Editing a nanobody against Nonlabens thioredoxin

The target is a thioredoxin from Nonlabens, a member of a family of small proteins built from a central sheet flanked by helices. The site in question spans strand, helix and loop, and mixes charged side chains with nonpolar ones. Every structure and binding change here is a computational prediction, not an observation.

Target sequence: MSKFGELINTEKPVLLSFFTEWNEESQSMQDILKNVAATLGDQAKVIKINVDKNVELSNALRIKTLPTFILYKSGEMMWRQSGIQDGNALVTLLQQYS

Starting nanobody: EVQLVESGGGLVQPGGSLRLSCAASGVTGDVNEYGWFRQAPGKGREFVATHQVSRYGGRTNYADSVKGRFTISRDNAGNSVYLQMNSLRAEDTAVYYCLFEIEIDDFAEVFDLYWGQGTQVTVSS

Numbering runs sequentially along each chain rather than following an antibody scheme. Edits are always in the binder. Each step is compared with the reference, the best design so far, which is initially the starting nanobody.

Step 1. The edits are Asn32→Asp/Glu101→Thr/Val110→Gln. In CDR1, Asn32 grazes the target's Lys48; in CDR3, Glu101 forms a salt bridge with that lysine and Val110 rests on target Ile49. If these edits are engineered in, the target is predicted to find the binder a far looser partner. No reliable complex emerges. Losing a charge pair and making a nonpolar contact polar could both contribute.

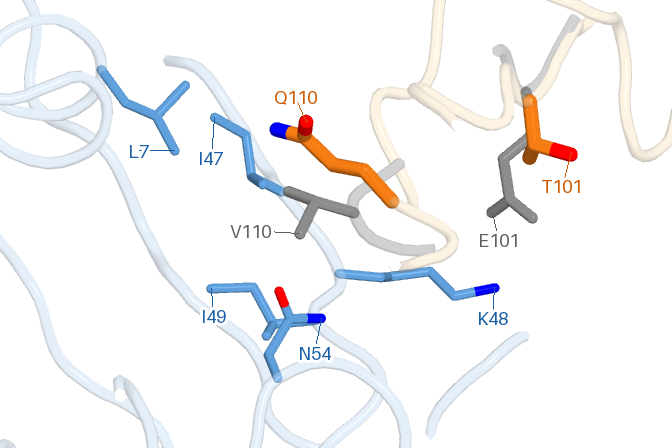
Val110→Gln and Glu101→Thr overlaid on the earlier pose near target Ile47, Lys48 and Ile49, with old side chains gray, new ones orange and target residues blue. Only one of the repeated predictions is pictured each time, with dashes for its possible hydrogen bonds; only those that persist from model to model count as bonds in the text.

Step 2. Glu101→Asp/Ile104→Thr shortens the partner of the target's Lys48 and replaces a CDR3 side chain lying against target Leu7 and Ile47. Under these edits, predicted binding is much worse, and the model cannot place the binder with confidence. Aspartate keeps the charge but may lack the reach, while threonine offers less nonpolar surface.

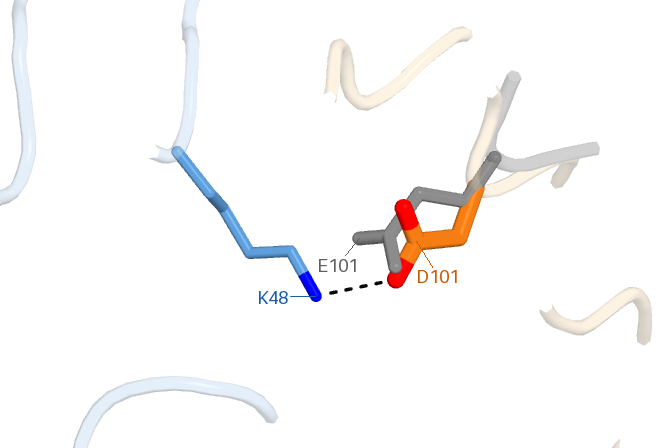
Glu101→Asp beside target Lys48.

Step 3. Ile102→Ala trims a CDR3 residue that has no lasting contact with the target. With it in place, predicted binding stays about level. Alanine makes no contact either, so this side chain seems to matter little. The reference is unchanged.

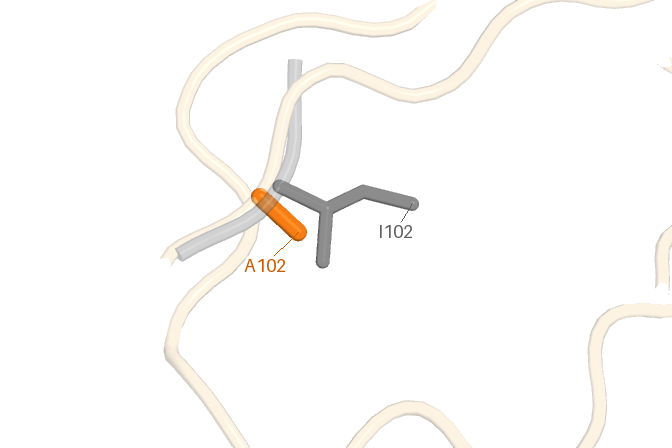
Ile102→Ala, with no target residue close enough to draw.

Step 4. Ala108→Trp/Glu109→Asp/Phe111→Trp alters the CDR3 stretch that runs along a target strand. Ala108 hydrogen-bonds through its backbone to the target's Asn54. Glu109 bonds to target Asn50 and touches Lys53, while Phe111 lies on target Phe19 and Lys48 and pairs backbones with the latter. With these edits, the binder likely ranks far below the reference. Its placement becomes uncertain, perhaps because the bulky tryptophans crowd the backbone pairing.

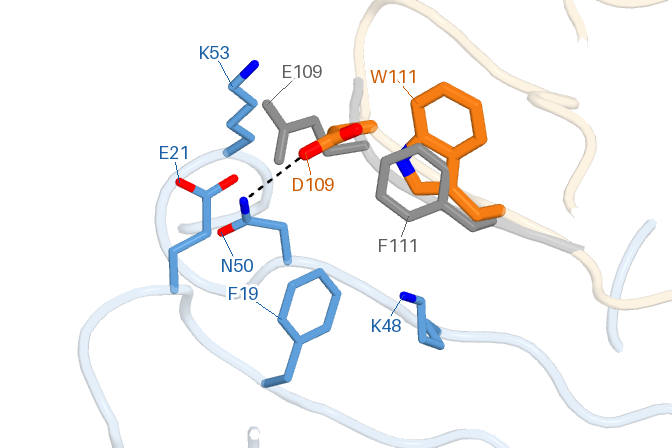
Glu109→Asp and Phe111→Trp among target Phe19, Glu21, Lys48, Asn50 and Lys53.

Step 5. In Glu33→Ala/Val110→Pro/Leu113→Pro, CDR1's Glu33 starts out salt-bridged to the target's Lys34, Val110 touches target Ile49, and CDR3's Leu113 brushes target Ala37 and Val46. Were the binder to take on these edits, the expected result would be a large loss of binding. No dependable pose is found. Proline restricts the backbone and lacks an amide hydrogen, which probably suits this strand-like segment poorly.

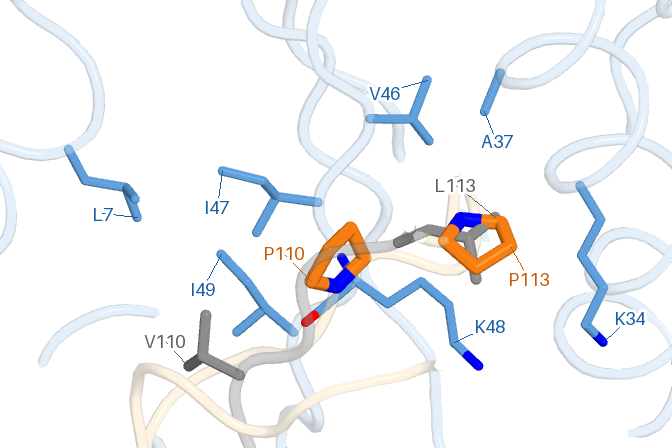
Val110→Pro and Leu113→Pro overlaid on the earlier pose near target Ala37, Val46 and Ile49.

Step 6. Leu113→Asn changes only the residue that brushes the target's Ala37 and Val46. Per the model, it probably enhances recognition of the target. Asn113 hydrogen-bonds to target Lys34 and to the backbone of Val46, and the binder's Asp112 now leans on target Ile47. An amide can apparently satisfy polar groups that leucine cannot. This design becomes the reference.

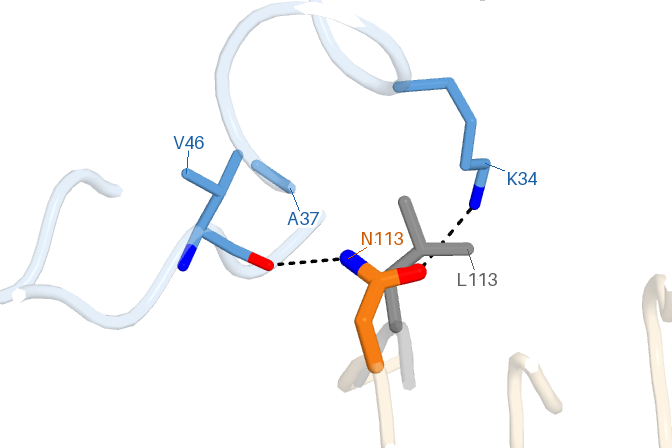
Leu113→Asn with target Lys34, Ala37 and Val46.

Step 7. Glu33→Gly/Gln52→Asn/Ala108→Glu involves all three CDRs. Glu33 pairs with the target's Lys34, CDR2's Gln52 has no stable contact, and Ala108 makes its backbone bond to target Asn54. With these edits engineered in, the target should find the modelled binder a tighter partner. Gly33 gives up the salt bridge, but Asn52 touches target Gln30 and hydrogen-bonds to Asp31 and Lys34. The binder's Thr50 and Asn61 also bond to target Asp31. Glu108 keeps the backbone bond and adds a salt bridge to target Lys53. The new polar network may outweigh the lost charge pair, though no single edit can be credited. All three are carried forward.

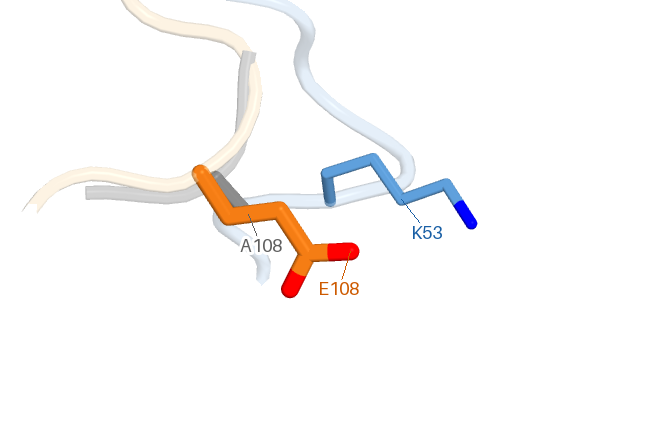
Ala108→Glu beside target Lys53.

Step 8. The edits are Arg55→Lys/Phe107→Val/Phe111→Tyr. CDR2's Arg55 lies against the target's Glu21, CDR3's Phe107 against target Lys3, and Phe111 against target Phe19 and Lys48. Under these edits, computed binding is worse. Lys55 lets go of Glu21, while Val107 and Tyr111 keep their predecessors' partners and the binder's Ile104 gains target Leu7. Valine's smaller surface or tyrosine's hydroxyl may be costly, but the contacts do not settle it.

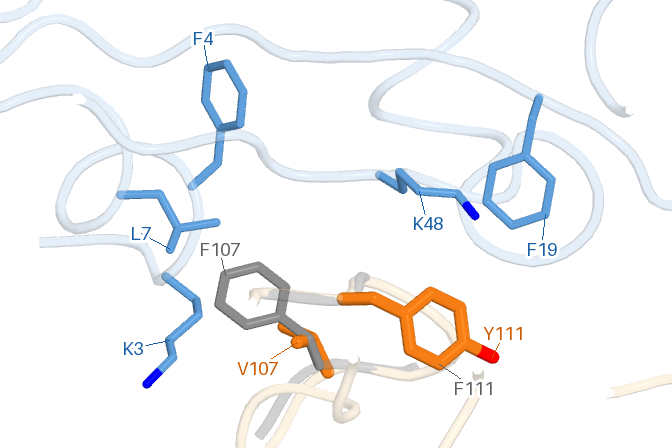
Phe111→Tyr and Phe107→Val with target Lys3, Phe4, Leu7, Phe19 and Lys48.

Step 9. Arg55→Asn/Tyr56→Arg replaces CDR2 neighbours that touch the target's Glu21, the tyrosine only lightly. With these in place, predicted binding holds roughly level. Neither new residue engages the target, and the binder's Glu101 packs less against target Lys48. The Glu21 contacts seem to contribute little in this reference, which is retained.

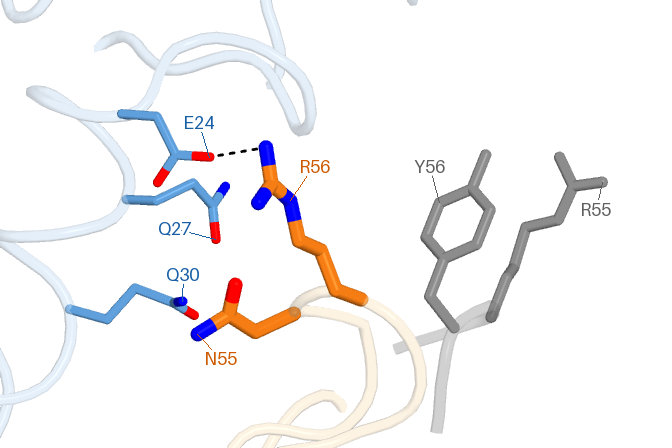
Arg55→Asn and Tyr56→Arg near target Glu24, Gln27 and Gln30, with the old binder overlaid on the new pose.

Step 10. Asp106→Trp swaps a CDR3 residue that is salt-bridged to the target's Lys3. With this edit, the binder likely ranks alongside the reference. Trp106 still lies against Lys3, while the binder's Trp115 loses touch with target Gly41. A ring against lysine's hydrocarbon stem may roughly compensate for the charge pair. The edit is not kept.

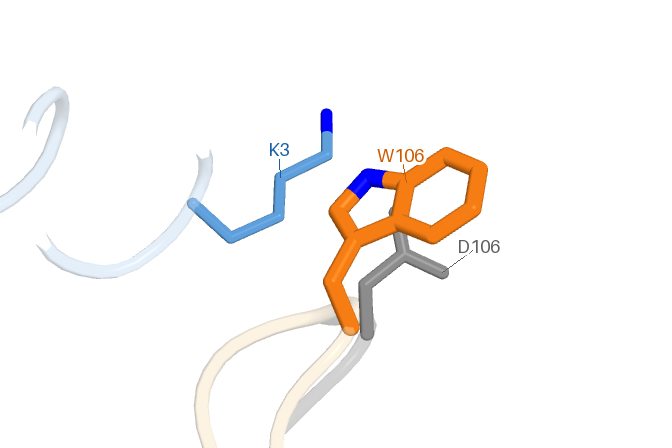
Asp106→Trp beside target Lys3.

Step 11. Phe107→Val/Phe111→Leu removes the rings that meet the target's Lys3 and its Phe19 and Lys48, respectively. Were the binder to adopt both, the predicted result would be a large loss of binding. These contacts and the backbone pairing persist, but the binder's Ile104 leaves target Ile47. Step 8 shares Val107 and loses less, suggesting that position 111 prefers an aromatic ring, although that step also changes position 55.

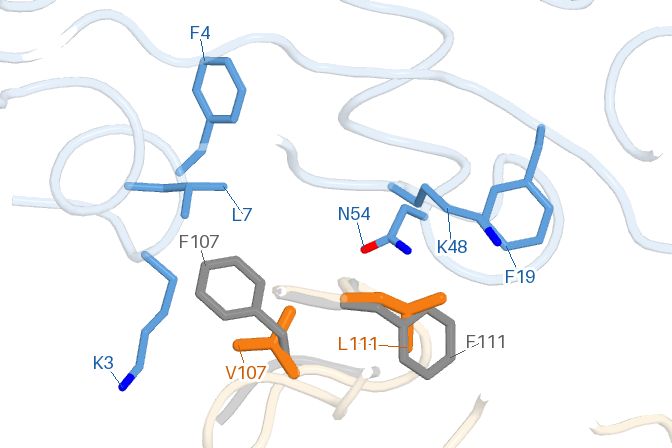
Phe111→Leu and Phe107→Val with target Lys3, Phe4, Leu7, Phe19, Lys48 and Asn54.

Step 12. In Gly33→Phe/Arg55→Asp/Ile104→Asp, the old residues skim the target's Lys34, touch its Glu21 and rest on its Ile47, respectively. Per the model, the edits probably impair recognition severely, leaving no trustworthy pose. Phe33 may crowd Lys34, Asp55 may repel Glu21, and Asp104 would bring charge to a nonpolar patch.

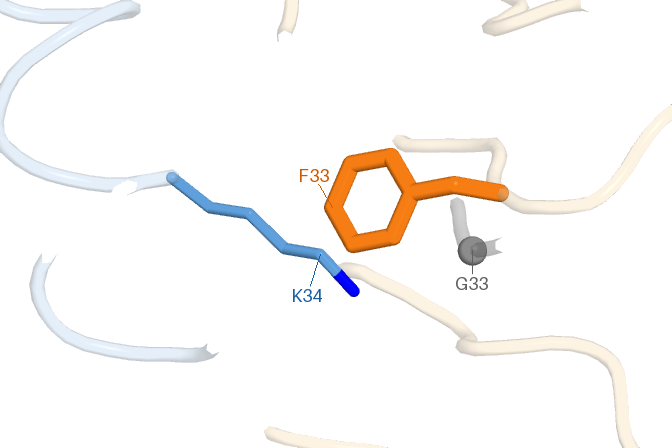
Gly33→Phe beside target Lys34.

Step 13. Ile104→Tyr/Glu108→Phe/Phe111→His replaces the residue on the target's Ile47, the partner of its Lys53 and Asn54, and the ring on its Phe19 and Lys48. If these are built in, the target is expected to find the binder a far looser partner. The model settles on no convincing arrangement. Added bulk at 104 and 108, or a more polar ring at 111, could be responsible.

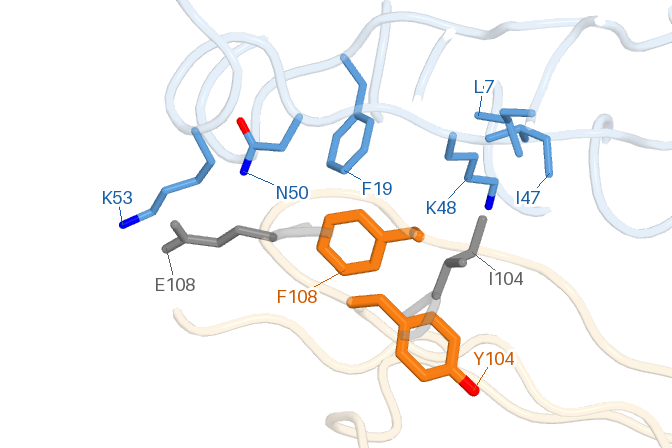
Glu108→Phe and Ile104→Tyr overlaid on the earlier pose near target Leu7, Ile47, Asn50 and Lys53.

Step 14. Asp30→Arg/Phe107→Leu alters a CDR1 residue with no regular target contact and the ring against the target's Lys3. Under these edits, predicted binding is better. Arg30 forms a salt bridge with target Glu21, and Leu107 reaches target Phe4 as well as Lys3. The binder's Arg55 gains a backbone hydrogen bond with Glu21, and its Tyr56 settles on target Glu21 and Trp22. Meanwhile, Ile104 loses target Ile47 and Glu108 loses target Lys53. Better charge matching, a better nonpolar fit, or both may explain the gain. This is the new reference.

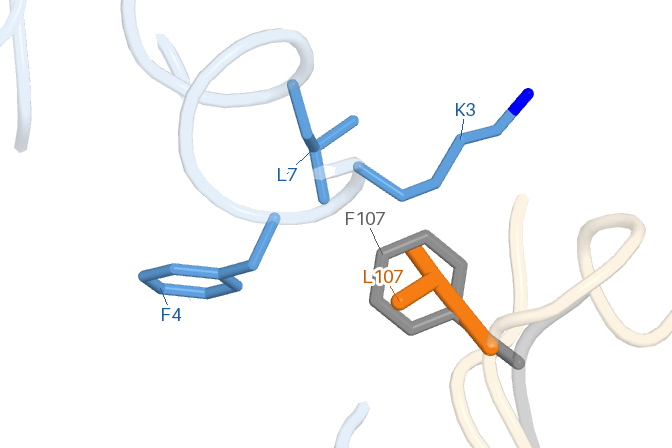
Phe107→Leu with target Lys3, Phe4 and Leu7.

Step 15. The edits are Glu101→Tyr/Glu109→Pro/Val110→Pro. Glu101 now bridges the target's Lys34 and Lys48, Glu109 pairs backbones with target Asn50, and Val110 sits on target Ile49. With these in place, predicted binding falls steeply, and no credible complex forms. Tyrosine cannot make the salt bridges, and consecutive prolines probably disrupt the strand pairing.

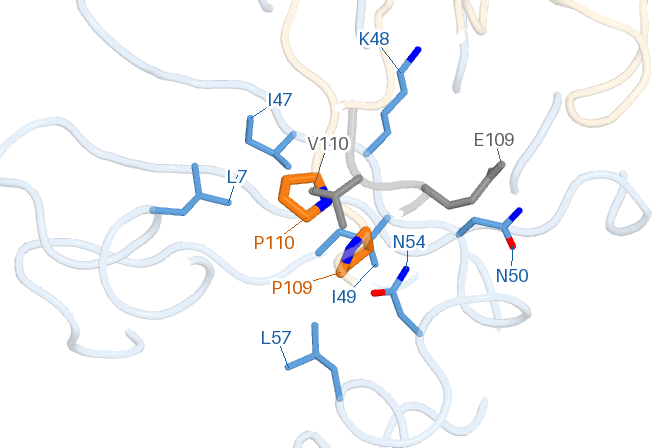
Glu109→Pro and Val110→Pro overlaid on the earlier pose near target Lys48, Ile49 and Asn50.

Step 16. Asp112→Ile replaces a CDR3 residue that forms a salt bridge with the target's Lys45 and touches its Ile47. With this edit, the binder likely ranks below the reference. Ile112 touches both but cannot pair charges. Elsewhere, the binder's Arg30 and Arg55 release target Glu21, while Leu107 gains target Leu7 and Glu108 regains target Lys53. This lone edit suggests that the acid helps, directly or by steadying the pose.

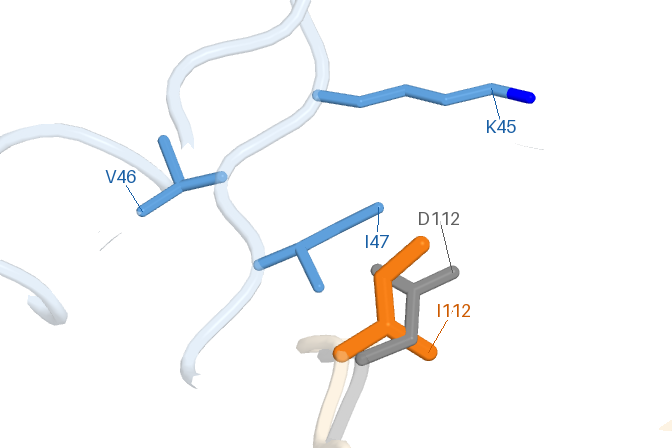
Asp112→Ile with target Lys45, Val46 and Ile47.

Step 17. In Tyr56→Phe/Asp105→Asn/Leu107→Ile, Tyr56 starts on the target's Glu21 and Trp22, CDR3's Asp105 grazes target Lys3, and Leu107 meets target Lys3 and Phe4. Were the binder to accept these edits, the computed result would be weaker binding. Phe56 and Asn105 hold no contacts, Ile107 trades Phe4 for target Leu7, and the binder's Arg55 leaves Glu21. Loosening around Glu21 or a poorer fit at 107 may be the cause.

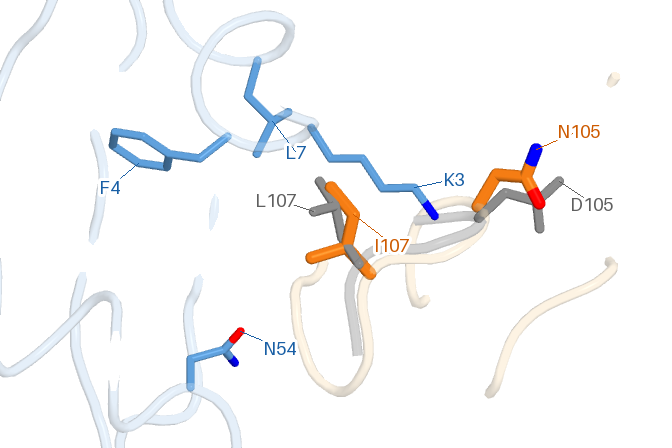
Leu107→Ile and Asp105→Asn with target Lys3, Phe4, Leu7 and Asn54.

The best design overall comes from step 14 and carries Asp30→Arg/Glu33→Gly/Gln52→Asn/Phe107→Leu/Ala108→Glu/Leu113→Asn. It is predicted to bind far better than the starting nanobody, with a confidently modelled interface.

Final sequence: EVQLVESGGGLVQPGGSLRLSCAASGVTGRVNGYGWFRQAPGKGREFVATHNVSRYGGRTNYADSVKGRFTISRDNAGNSVYLQMNSLRAEDTAVYYCLFEIEIDDLEEVFDNYWGQGTQVTVSS

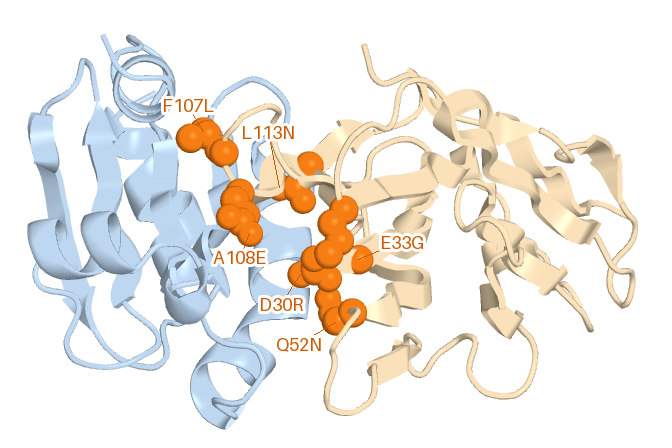
The whole final complex, with the target pale blue, the binder pale orange and side chains that differ from the start as orange spheres.

The predictions favor a CDR3 that pairs its backbone with the target's Lys48 and Asn50, using Glu109, a nonpolar Val110 on target Ile49 and Phe111 on target Phe19. Around it, they favor acids at binder positions 101 and 112 to meet the target's Lys34, Lys48 and Lys45, and an amide at 113 for the backbone of target Val46. Nonpolar Ile104 and Leu107 cover the target's Lys3, Phe4 and Leu7, while framework Phe37 and Trp115 lie on the helix bearing target Ala38. Asn52 suits the target's Asp31 and Lys34, and Arg30, with Arg55 and Tyr56, suits the loop around target Glu21. Binder positions 102 and 106 tolerate the changes tried.

The predictions disfavor isoleucine at 112. They also count against prolines in the pairing segment, large rings at 33 or 108, valine or isoleucine at 107, and replacing Glu101, Ile104 or Phe111. Those warnings are less certain, because each comes from edits made in combination.